# A nanobody against a Devosiaceae protein-L-isoaspartate O-methyltransferase

The site on this protein-L-isoaspartate O-methyltransferase from Devosiaceae posed a problem of mixed chemistry. Its helices and loops placed aliphatic side chains among arginines, glutamates and exposed peptide groups, so a binder had to cover nonpolar surface while leaving polar groups with partners or with water.

Target sequence: MVDFDRARAVMVDNQVRTCNVTERRLLAVLLSVPRERFVPESRRELAYIDEAIPLTEASAPRYLAAPAPFAKLVQLADIQETERVLDIGAGTGYSTAVLAGLAREVVGVEPDADLAVKARDNLQSLGIENASVVEAGLDAPIKGQGHFDVVILEGAVRNVPESAFLALRDGGRLIALVQEGLTGTAHVFVKVGKDIASRAEFNTSIPPLPVAKAPEQFVF

Starting nanobody: DVQLVESGGGLVQAGGSLRVSCAASGRTSSLDAMGWFRQAPGKEREFVAAIDLSDGSTYYADSVKGRFTISRDSAKNTVYLQMNSLKPEDTAVYYCAAREPNPLISGRNFYWSSYWGQGTQVTVSS

Here is the predicted structure of the unmutated complex.
Amino acid sequence: MVDFDRARAVMVDNQVRTCNVTERRLLAVLLSVPRERFVPESRRELAYIDEAIPLTEASAPRYLAAPAPFAKLVQLADIQETERVLDIGAGTGYSTAVLAGLAREVVGVEPDADLAVKARDNLQSLGIENASVVEAGLDAPIKGQGHFDVVILEGAVRNVPESAFLALRDGGRLIALVQEGLTGTAHVFVKVGKDIASRAEFNTSIPPLPVAKAPEQFVF
Amino acid sequence: DVQLVESGGGLVQAGGSLRVSCAASGRTSSLDAMGWFRQAPGKEREFVAAIDLSDGSTYYADSVKGRFTISRDSAKNTVYLQMNSLKPEDTAVYYCAAREPNPLISGRNFYWSSYWGQGTQVTVSS
């Protein structure tokens, strides 16, 4: 029988803090969110291992990111309690639940119908009132939600979809791990009018997010 | 310290009503919310309802909206859960929960409750 409260504390101390995650609000939320509720029942005992966890049975499954890379990306976002966050690739809602403890409001996006239902159920069973999950494509416009202060992509991408930038308010920031060859590099993108400024911050690895690639060569 | 004592659980027929209560004692002025969770056998504890003690706002799980009502008697430091139109799936141990503010955690989330009661059994027969 796994003592999940103890395992969560160990995850924060040994995986998260050791990777230069020092922001106190984030650490408090990571200690509070029961990660084991967000993994498939068959994998619950593995919820706190230092690895990504498959969420689906497919040959290219959806994953819950390993704790430390996820925490580093969230810390990079520097989320304020007054801000609205768009969480692209919500999966079973773990990232959405963590972000809900940091932000004023979180909207998660998840294209897989079964995962989206699970995410909503997880958030509701935990009494999380400032977060919701919309079943929508990862590169689709987010209708009726207005603009967001922060957008986070919850998986490695080769290209950030234009819809993610369109959801961002002027002056807002987007966090994504951009896969460049064999390495993933975390980027902060800042929207300034019609322009996007970006900065590479650090290298890490998380599983890919299945964002449809725009066909650049299909222009005739 | 805060102590929470539930009462009012019991057996009721489907379609019936029941009212459970939770009396808080001790340092109750430190609390900013009280509410109810429930746990059916073999299942995880799940949120049912909460009331914000500062402004009286109420929150409900979708599965109970329109059927359950949370209310408060501030003079007695007691919250009530009026449960109407009960269904067999409402059968569970109902736990009172209370929260002290945590300035490090944003949002209205009630999983992080600071204090828990011992629970009261509600059984709904078909």
């Amino acid at each position: 029988m796994v003592d999940f409260d103890r395992a969560r504390a160990v995850m924060v101390d040994n995986q998260v803090r050791t990777c230069n995650v020092t922001e106190r609000r984030l650490l408090a939320v990571l200690l509070s969110v029961p990660r084991e509720r967000f993994v498939p029942e068959s994998r619950r005992e593995l919820a706190y291992i230092d690895e990504a966890i498959p969420l689906t049975e497919a040959s290219a499954p959806r994953y819950l990111a390993a704790p430390a890379p996820f925490a580093k990306l969230v810390q990079l976002a520097d989320i304020q309690e007054t801000e609205r966050v768009l969480d692209i690739g919500a999966g079973t809602g773990y990232s959405t639940a963590v972000l809900a403890g940091l932000a004023r409001e979180v909207v998660g996006v998840e294209p897989d119908a079964d995962l989206a239902v699970k995410a909503r159920d997880n958030l509701q069973s935990l009494g999380i009132e400032n977060a919701s999950v919309v079943e929508a494509g990862l590169d689709a416009p987010i209708k009726g939600q207005g603009h967001f202060d922060v957008v986070i992509l919850e998986g490695a991408v080769r290209n950030v979809p234009e819809s993610a930038f369109l959801a961002l308010r002027d002056g807002g920031r987007l966090i994504a791990l951009v896969q460049e060859g064999l390495t993933g590099t975390a980027h902060v993108f800042v929207k300034v009018g019609k322009d996007i400024a970006s900065r590479a911050e650090f290298n890490t690895s998380i599983p890919p997010l299945p964002v449809a690639k725009a066909p650049e060569q299909f222009v005739f | 310290d805060v102590q929470l004592v539930e009462s009012g659980g019991g057996l009721v027929q489907a379609g019936g009503s029941l009212r459970v209560s939770c009396a808080a004692s001790g340092r109750t002025s430190s609390l900013d919310a009280m509410g109810w969770f429930r746990q059916a056998p073999g299942k995880e504890r799940e949120f049912v309802a909460a009331i914000d003690l500062s402004d009286g706002s109420t929150y409900y799980a979708d599965s109970v909206k329109g059927r359950f009502t949370i209310s408060r008697d501030s003079a007695k430091n007691t919250v009530y859960l009026q449960m109407n139109s009960l269904k067999p799936e409402d059968t569970a141990v109902y736990y009172c929960a209370a929260r002290e503010p945590n300035p490090l955690i944003s949002g209205r989330n009630f999983y992080w409750s600071s204090y828990w009661g011992q629970g009261t059994q509600v059984t709904v027969s078909s």

All structures were computed, and the effect of each replacement was judged from a predicted interface, not measured. Numbering is sequential along each chain, and the parent is the best design at the time.

In the starting model, binder CDR3 residues L104 and I105 lay against the target helix bearing R25, A28 and V29. Binder R108 to Y111 followed target residues 126 to 129, while the framework met target R37, R44, Q124 and S125.

1. Against the target, the S106F/N109L variant was predicted to perform far worse than the parent. Binder S106 had hydrogen-bonded to target R25 and the backbone of G101 and L102, and binder N109 had rested on target I128. The variant could not be placed reliably, and the effects of its two replacements could not be separated.

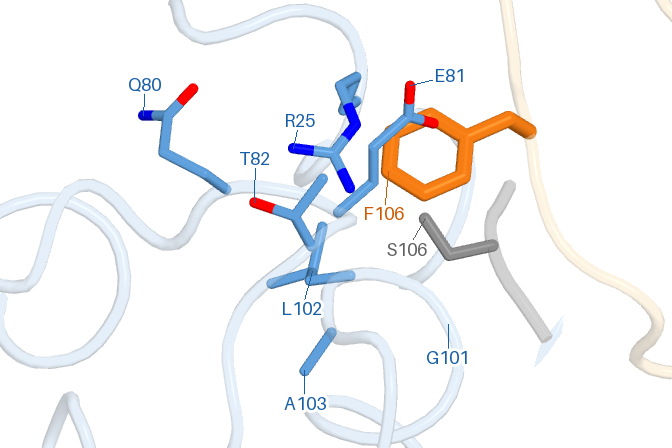
S106F laid onto the parent's pose near target R25, G101 and L102, with the old side chain gray, the new one orange and target residues blue. Only one of the repeated predictions is pictured each time, with dashes for its possible hydrogen bonds; a bond that most other predictions lack is treated as absent in the text.

2. In the Y59H/I105T variant, predicted recognition of the target was far poorer. Binder Y59, in CDR2, had lain against target E129, and binder I105 against target V29. Both replacements reduced nonpolar surface, a plausible cost, although no dependable pose emerged to show it.

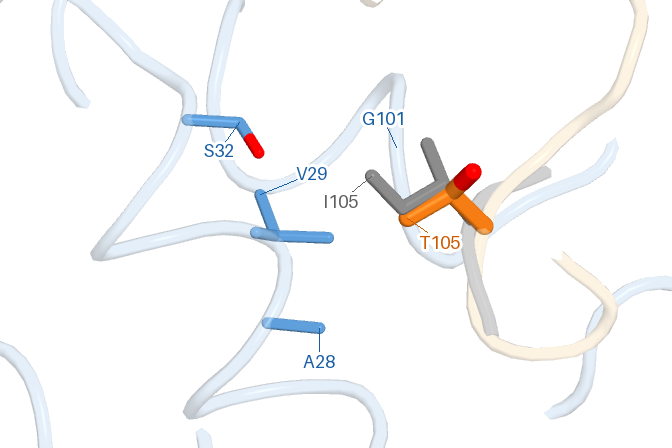
I105T beside target A28, V29, S32 and G101.

3. In predicted binding, F110A made the nanobody far inferior to the parent. Binder F110 had formed a main-chain hydrogen bond with target G127, which alanine could also make. The pose nevertheless became uncertain, so the larger side chain may have supported the shape of CDR3.

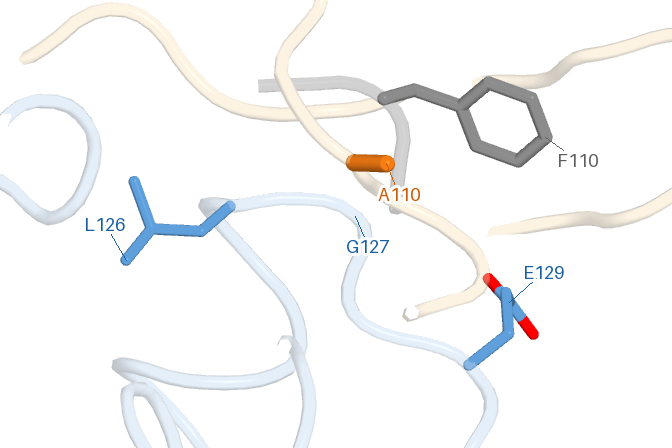
F110A laid onto the parent's pose near target L126, G127 and E129.

4. Modeling suggested that, upon A33K, the binder gained affinity for the target. The CDR1 alanine had made no lasting contact, whereas lysine reached target E129 and formed a salt bridge. Binder Y59 also engaged target I128. These gains apparently outweighed the contacts that binder S106 lost with target R25 and L102, and A33K was carried forward.

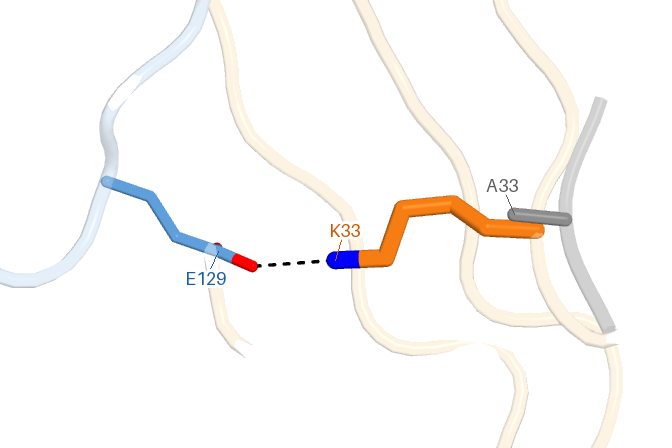
A33K beside target E129.

5. The L104V/R108P variant lost much of its predicted affinity. Binder L104 had covered target R25 and A28, while binder R108 had paired with the backbone of target E129 and touched N130. Valine has less reach than leucine, and proline constrains a loop and lacks an amide hydrogen. Either could explain why no convincing pose remained.

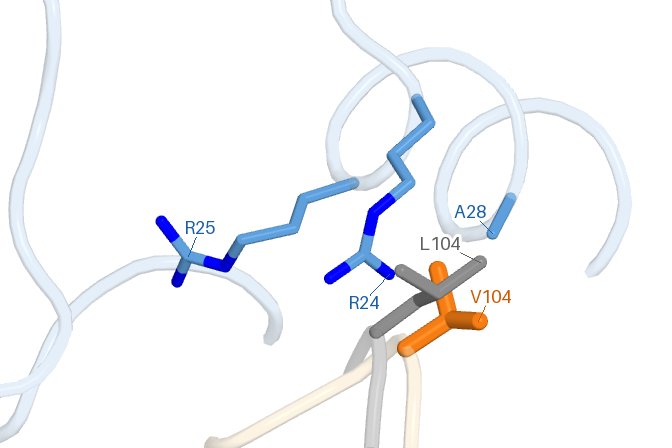
L104V beside target R24, R25 and A28.

6. The I105T variant performed far worse than the parent in the model. Isoleucine had touched target A28, V29 and G101, and threonine kept only the first two. Binder F110 and Y111 also lost their backbone bonds to target G127 and L126, suggesting that a short polar residue on this nonpolar patch unsettled the rest of the loop.

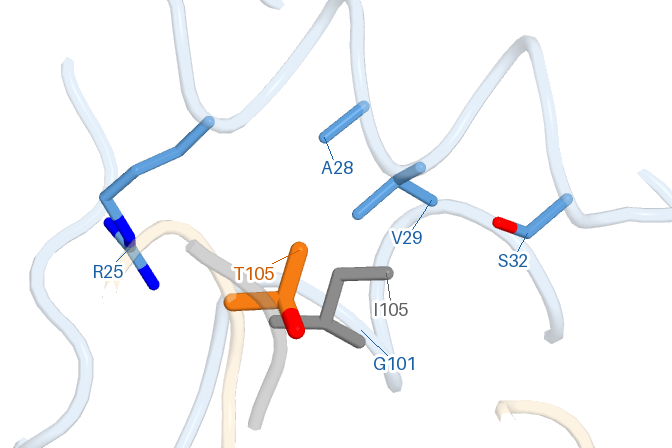
I105T among target R25, A28, V29 and G101.

7. With R108K and F110L, computed recognition was better, and both were carried forward. Neither new residue held a steady contact, although their predecessors had bonded to the backbone of target E129 and G127. Binder S106, however, recovered its hydrogen bonds to target R25 and L102. The benefit may have come from a reseated loop and could not be assigned to either replacement alone.

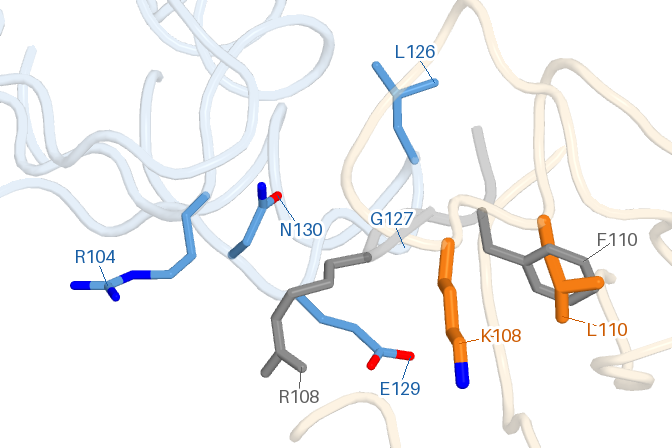
R108K and F110L near target G127, E129 and N130.

8. S113I left the design inferior to the parent in expected binding. Neither serine nor isoleucine engaged the target consistently. Binder K108 and Y111 gained packing, but binder S106 lost hydrogen bonds to target R25, G101 and L102, which pointed to an indirect cost passed along CDR3.

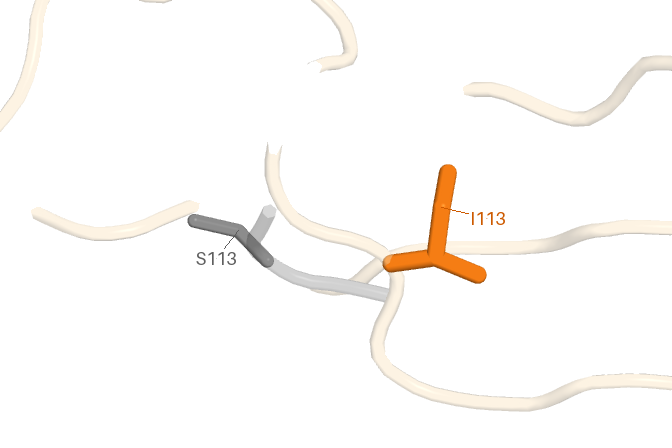
S113I, with no target residue near enough to be drawn.

9. Modeling suggested that, upon G107K, the binder lost much of its affinity. Glycine had only grazed target N130, and lysine found no stable partner. The same three hydrogen bonds of binder S106 disappeared, perhaps because a side chain disfavored the backbone conformation that glycine allowed.

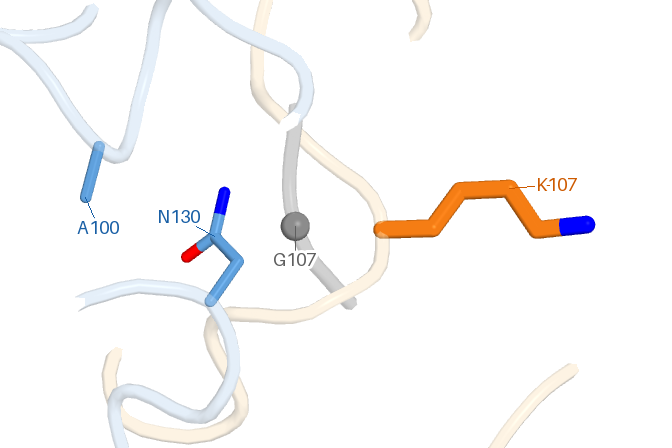
G107K near target A100 and N130.

10. The I105R/Y111F variant roughly kept its predicted affinity, and the parent was retained. Arginine stayed on target A28 but left V29. Phenylalanine kept target P34 and L126 and exchanged R37 for S32 and V33. The long aliphatic stem of arginine may have substituted for isoleucine better than threonine had, although compensation between the replacements was also possible.

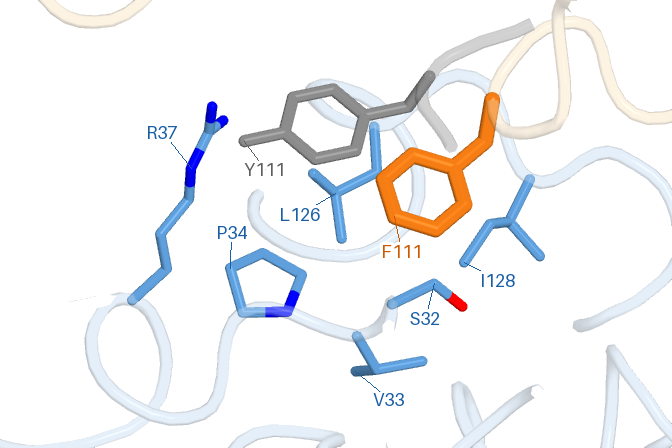
Y111F among target S32, V33, P34, R37 and L126.

11. Against the target, the W112N variant was predicted to perform better than the parent. Tryptophan had lain on target S32 and V33, whereas asparagine both touched S32 and hydrogen-bonded to it. Binder Y111 also settled onto target S32 and V33 and made its own hydrogen bond to S32. A small amide apparently suited this hydroxyl and left room for the neighboring ring. W112N was carried forward.

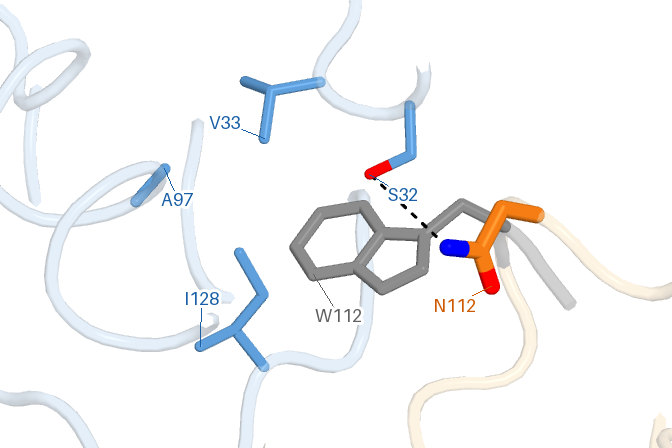
W112N beside target S32 and V33.

12. In the N109Y variant, modeled recognition was far poorer. Asparagine had sat against target I128, but tyrosine made a backbone hydrogen bond to target E162 in a shifted pose. Binder S106 lost target L102, and binder Y59 lost target G127. The ring was probably hard to accommodate in the original arrangement.

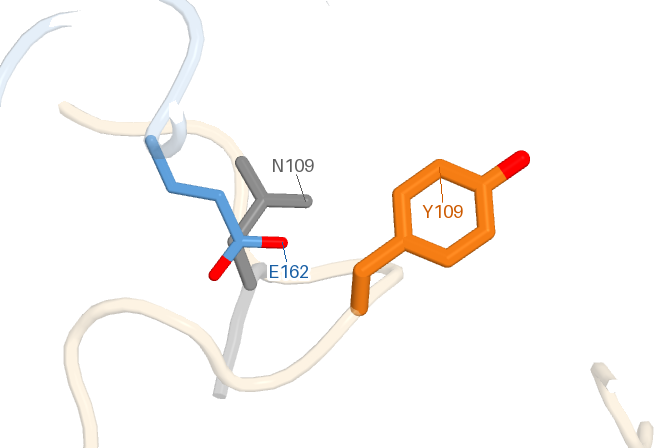
N109Y near target E162, with the parent laid onto the variant's pose.

13. In predicted binding, N109D made the nanobody far inferior to the parent, and no reliable pose was found. Aspartate is nearly the size of asparagine, so bulk beside target I128 was an unlikely cause. The added charge or the loss of the amide's hydrogen-bond donor was more plausible.

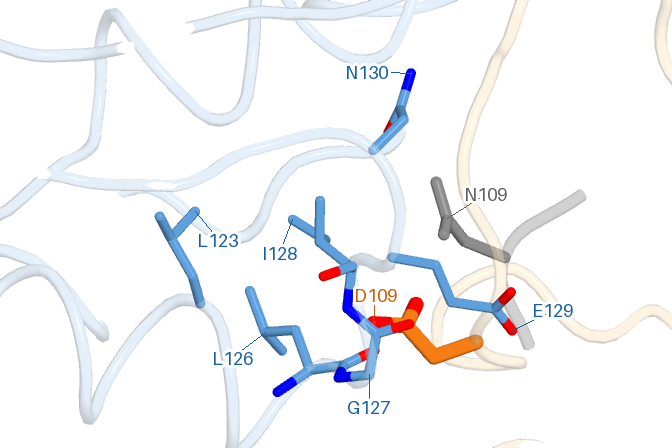
N109D laid onto the parent's pose near target G127, I128 and E129.

14. Modeling suggested that, upon Y59T and L104P, affinity fell sharply. Binder Y59 had spanned target G127 and E129, and binder L104 had covered target R24, R25 and A28. Both side chains were shortened, and proline may also have distorted CDR3, but without a trustworthy pose the cause remained open.

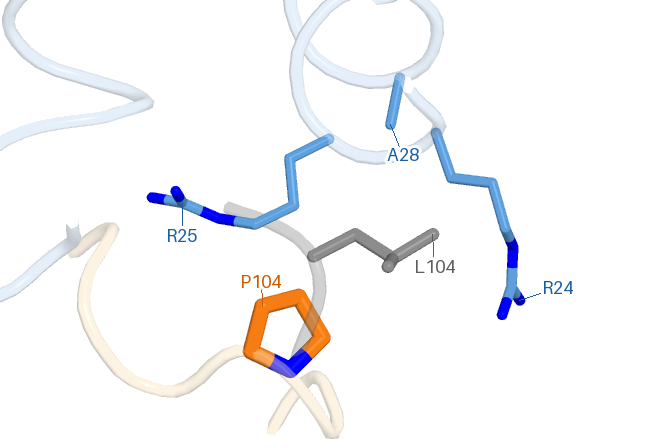
L104P laid onto the parent's pose near target R24, R25 and A28.

15. The S106F variant kept about the same predicted affinity and was not carried forward. Phenylalanine preserved the main-chain bond to target G101 and spread onto target E81, A103, R104 and N130, apparently offsetting the lost serine hydrogen bonds. This tolerance cast suspicion on N109L in the first variant, although the parents differed.

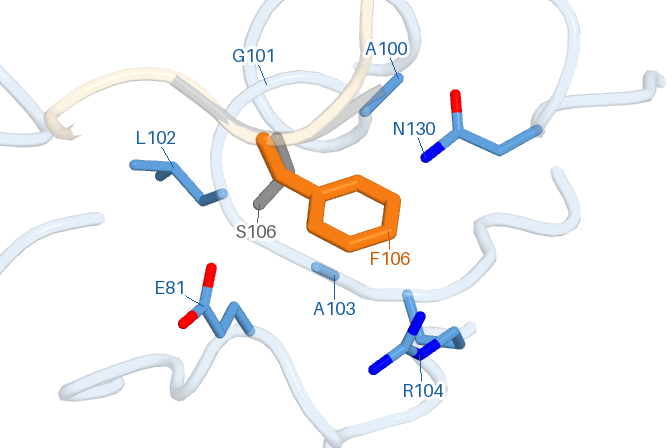
S106F among target E81, G101, L102, A103, R104 and N130.

16. The G107E variant was computed to perform worse than the parent. Where glycine had only brushed the surface, glutamate lay against target A100, I128 and N130 and bonded to the backbone of E129. Binder Y111, however, lost its hydrogen bond to target S32. Loop strain or the cost of desolvating a carboxylate may have exceeded the value of the new contacts.

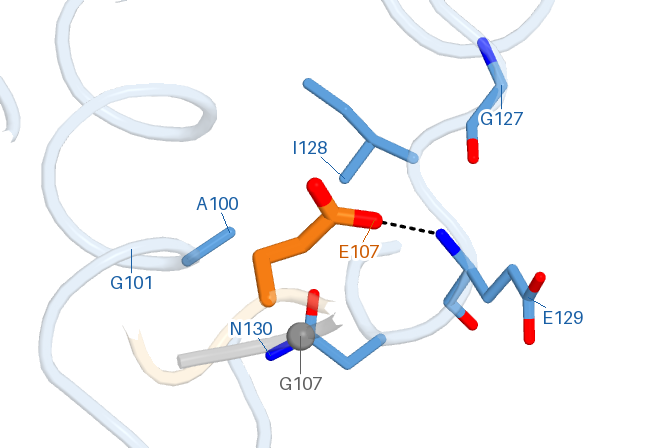
G107E among target A100, I128, E129 and N130.

The best design was variant 11, which carried A33K, R108K, F110L and W112N. Its interface was modeled with confidence, and its predicted binding was far better than that of the starting nanobody.

Final sequence: DVQLVESGGGLVQAGGSLRVSCAASGRTSSLDKMGWFRQAPGKEREFVAAIDLSDGSTYYADSVKGRFTISRDSAKNTVYLQMNSLKPEDTAVYYCAAREPNPLISGKNLYNSSYWGQGTQVTVSS

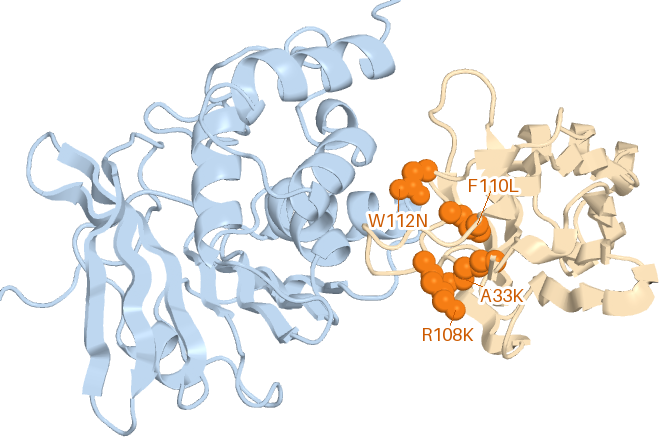
The final complex, with the target pale blue, the binder pale orange and side chains that differ from the start as orange spheres.

The predictions favored a binder with lysine at 33 to pair with target E129, and a small polar asparagine at 112 to meet target S32. Aliphatic side chains at binder 104 and 105 covered the target helix from R24 to V29, and an aromatic ring at binder 111 lay on target P34 and L126. Binder 106 held the backbone of target G101 as either serine or phenylalanine, while K108 and L110 were favored as a pair without steady contacts of their own. Binder Y59 and framework residues 44 to 47, 61 and 62 completed the interface, although none was tested alone.

The predictions also favored keeping binder G107 and N109, where every replacement tried fared worse. They argued against threonine at 105, alanine at 110 and isoleucine at 113 and, less directly, against proline at 104 or 108. On this surface, added contacts appeared to help only when CDR3 remained well seated.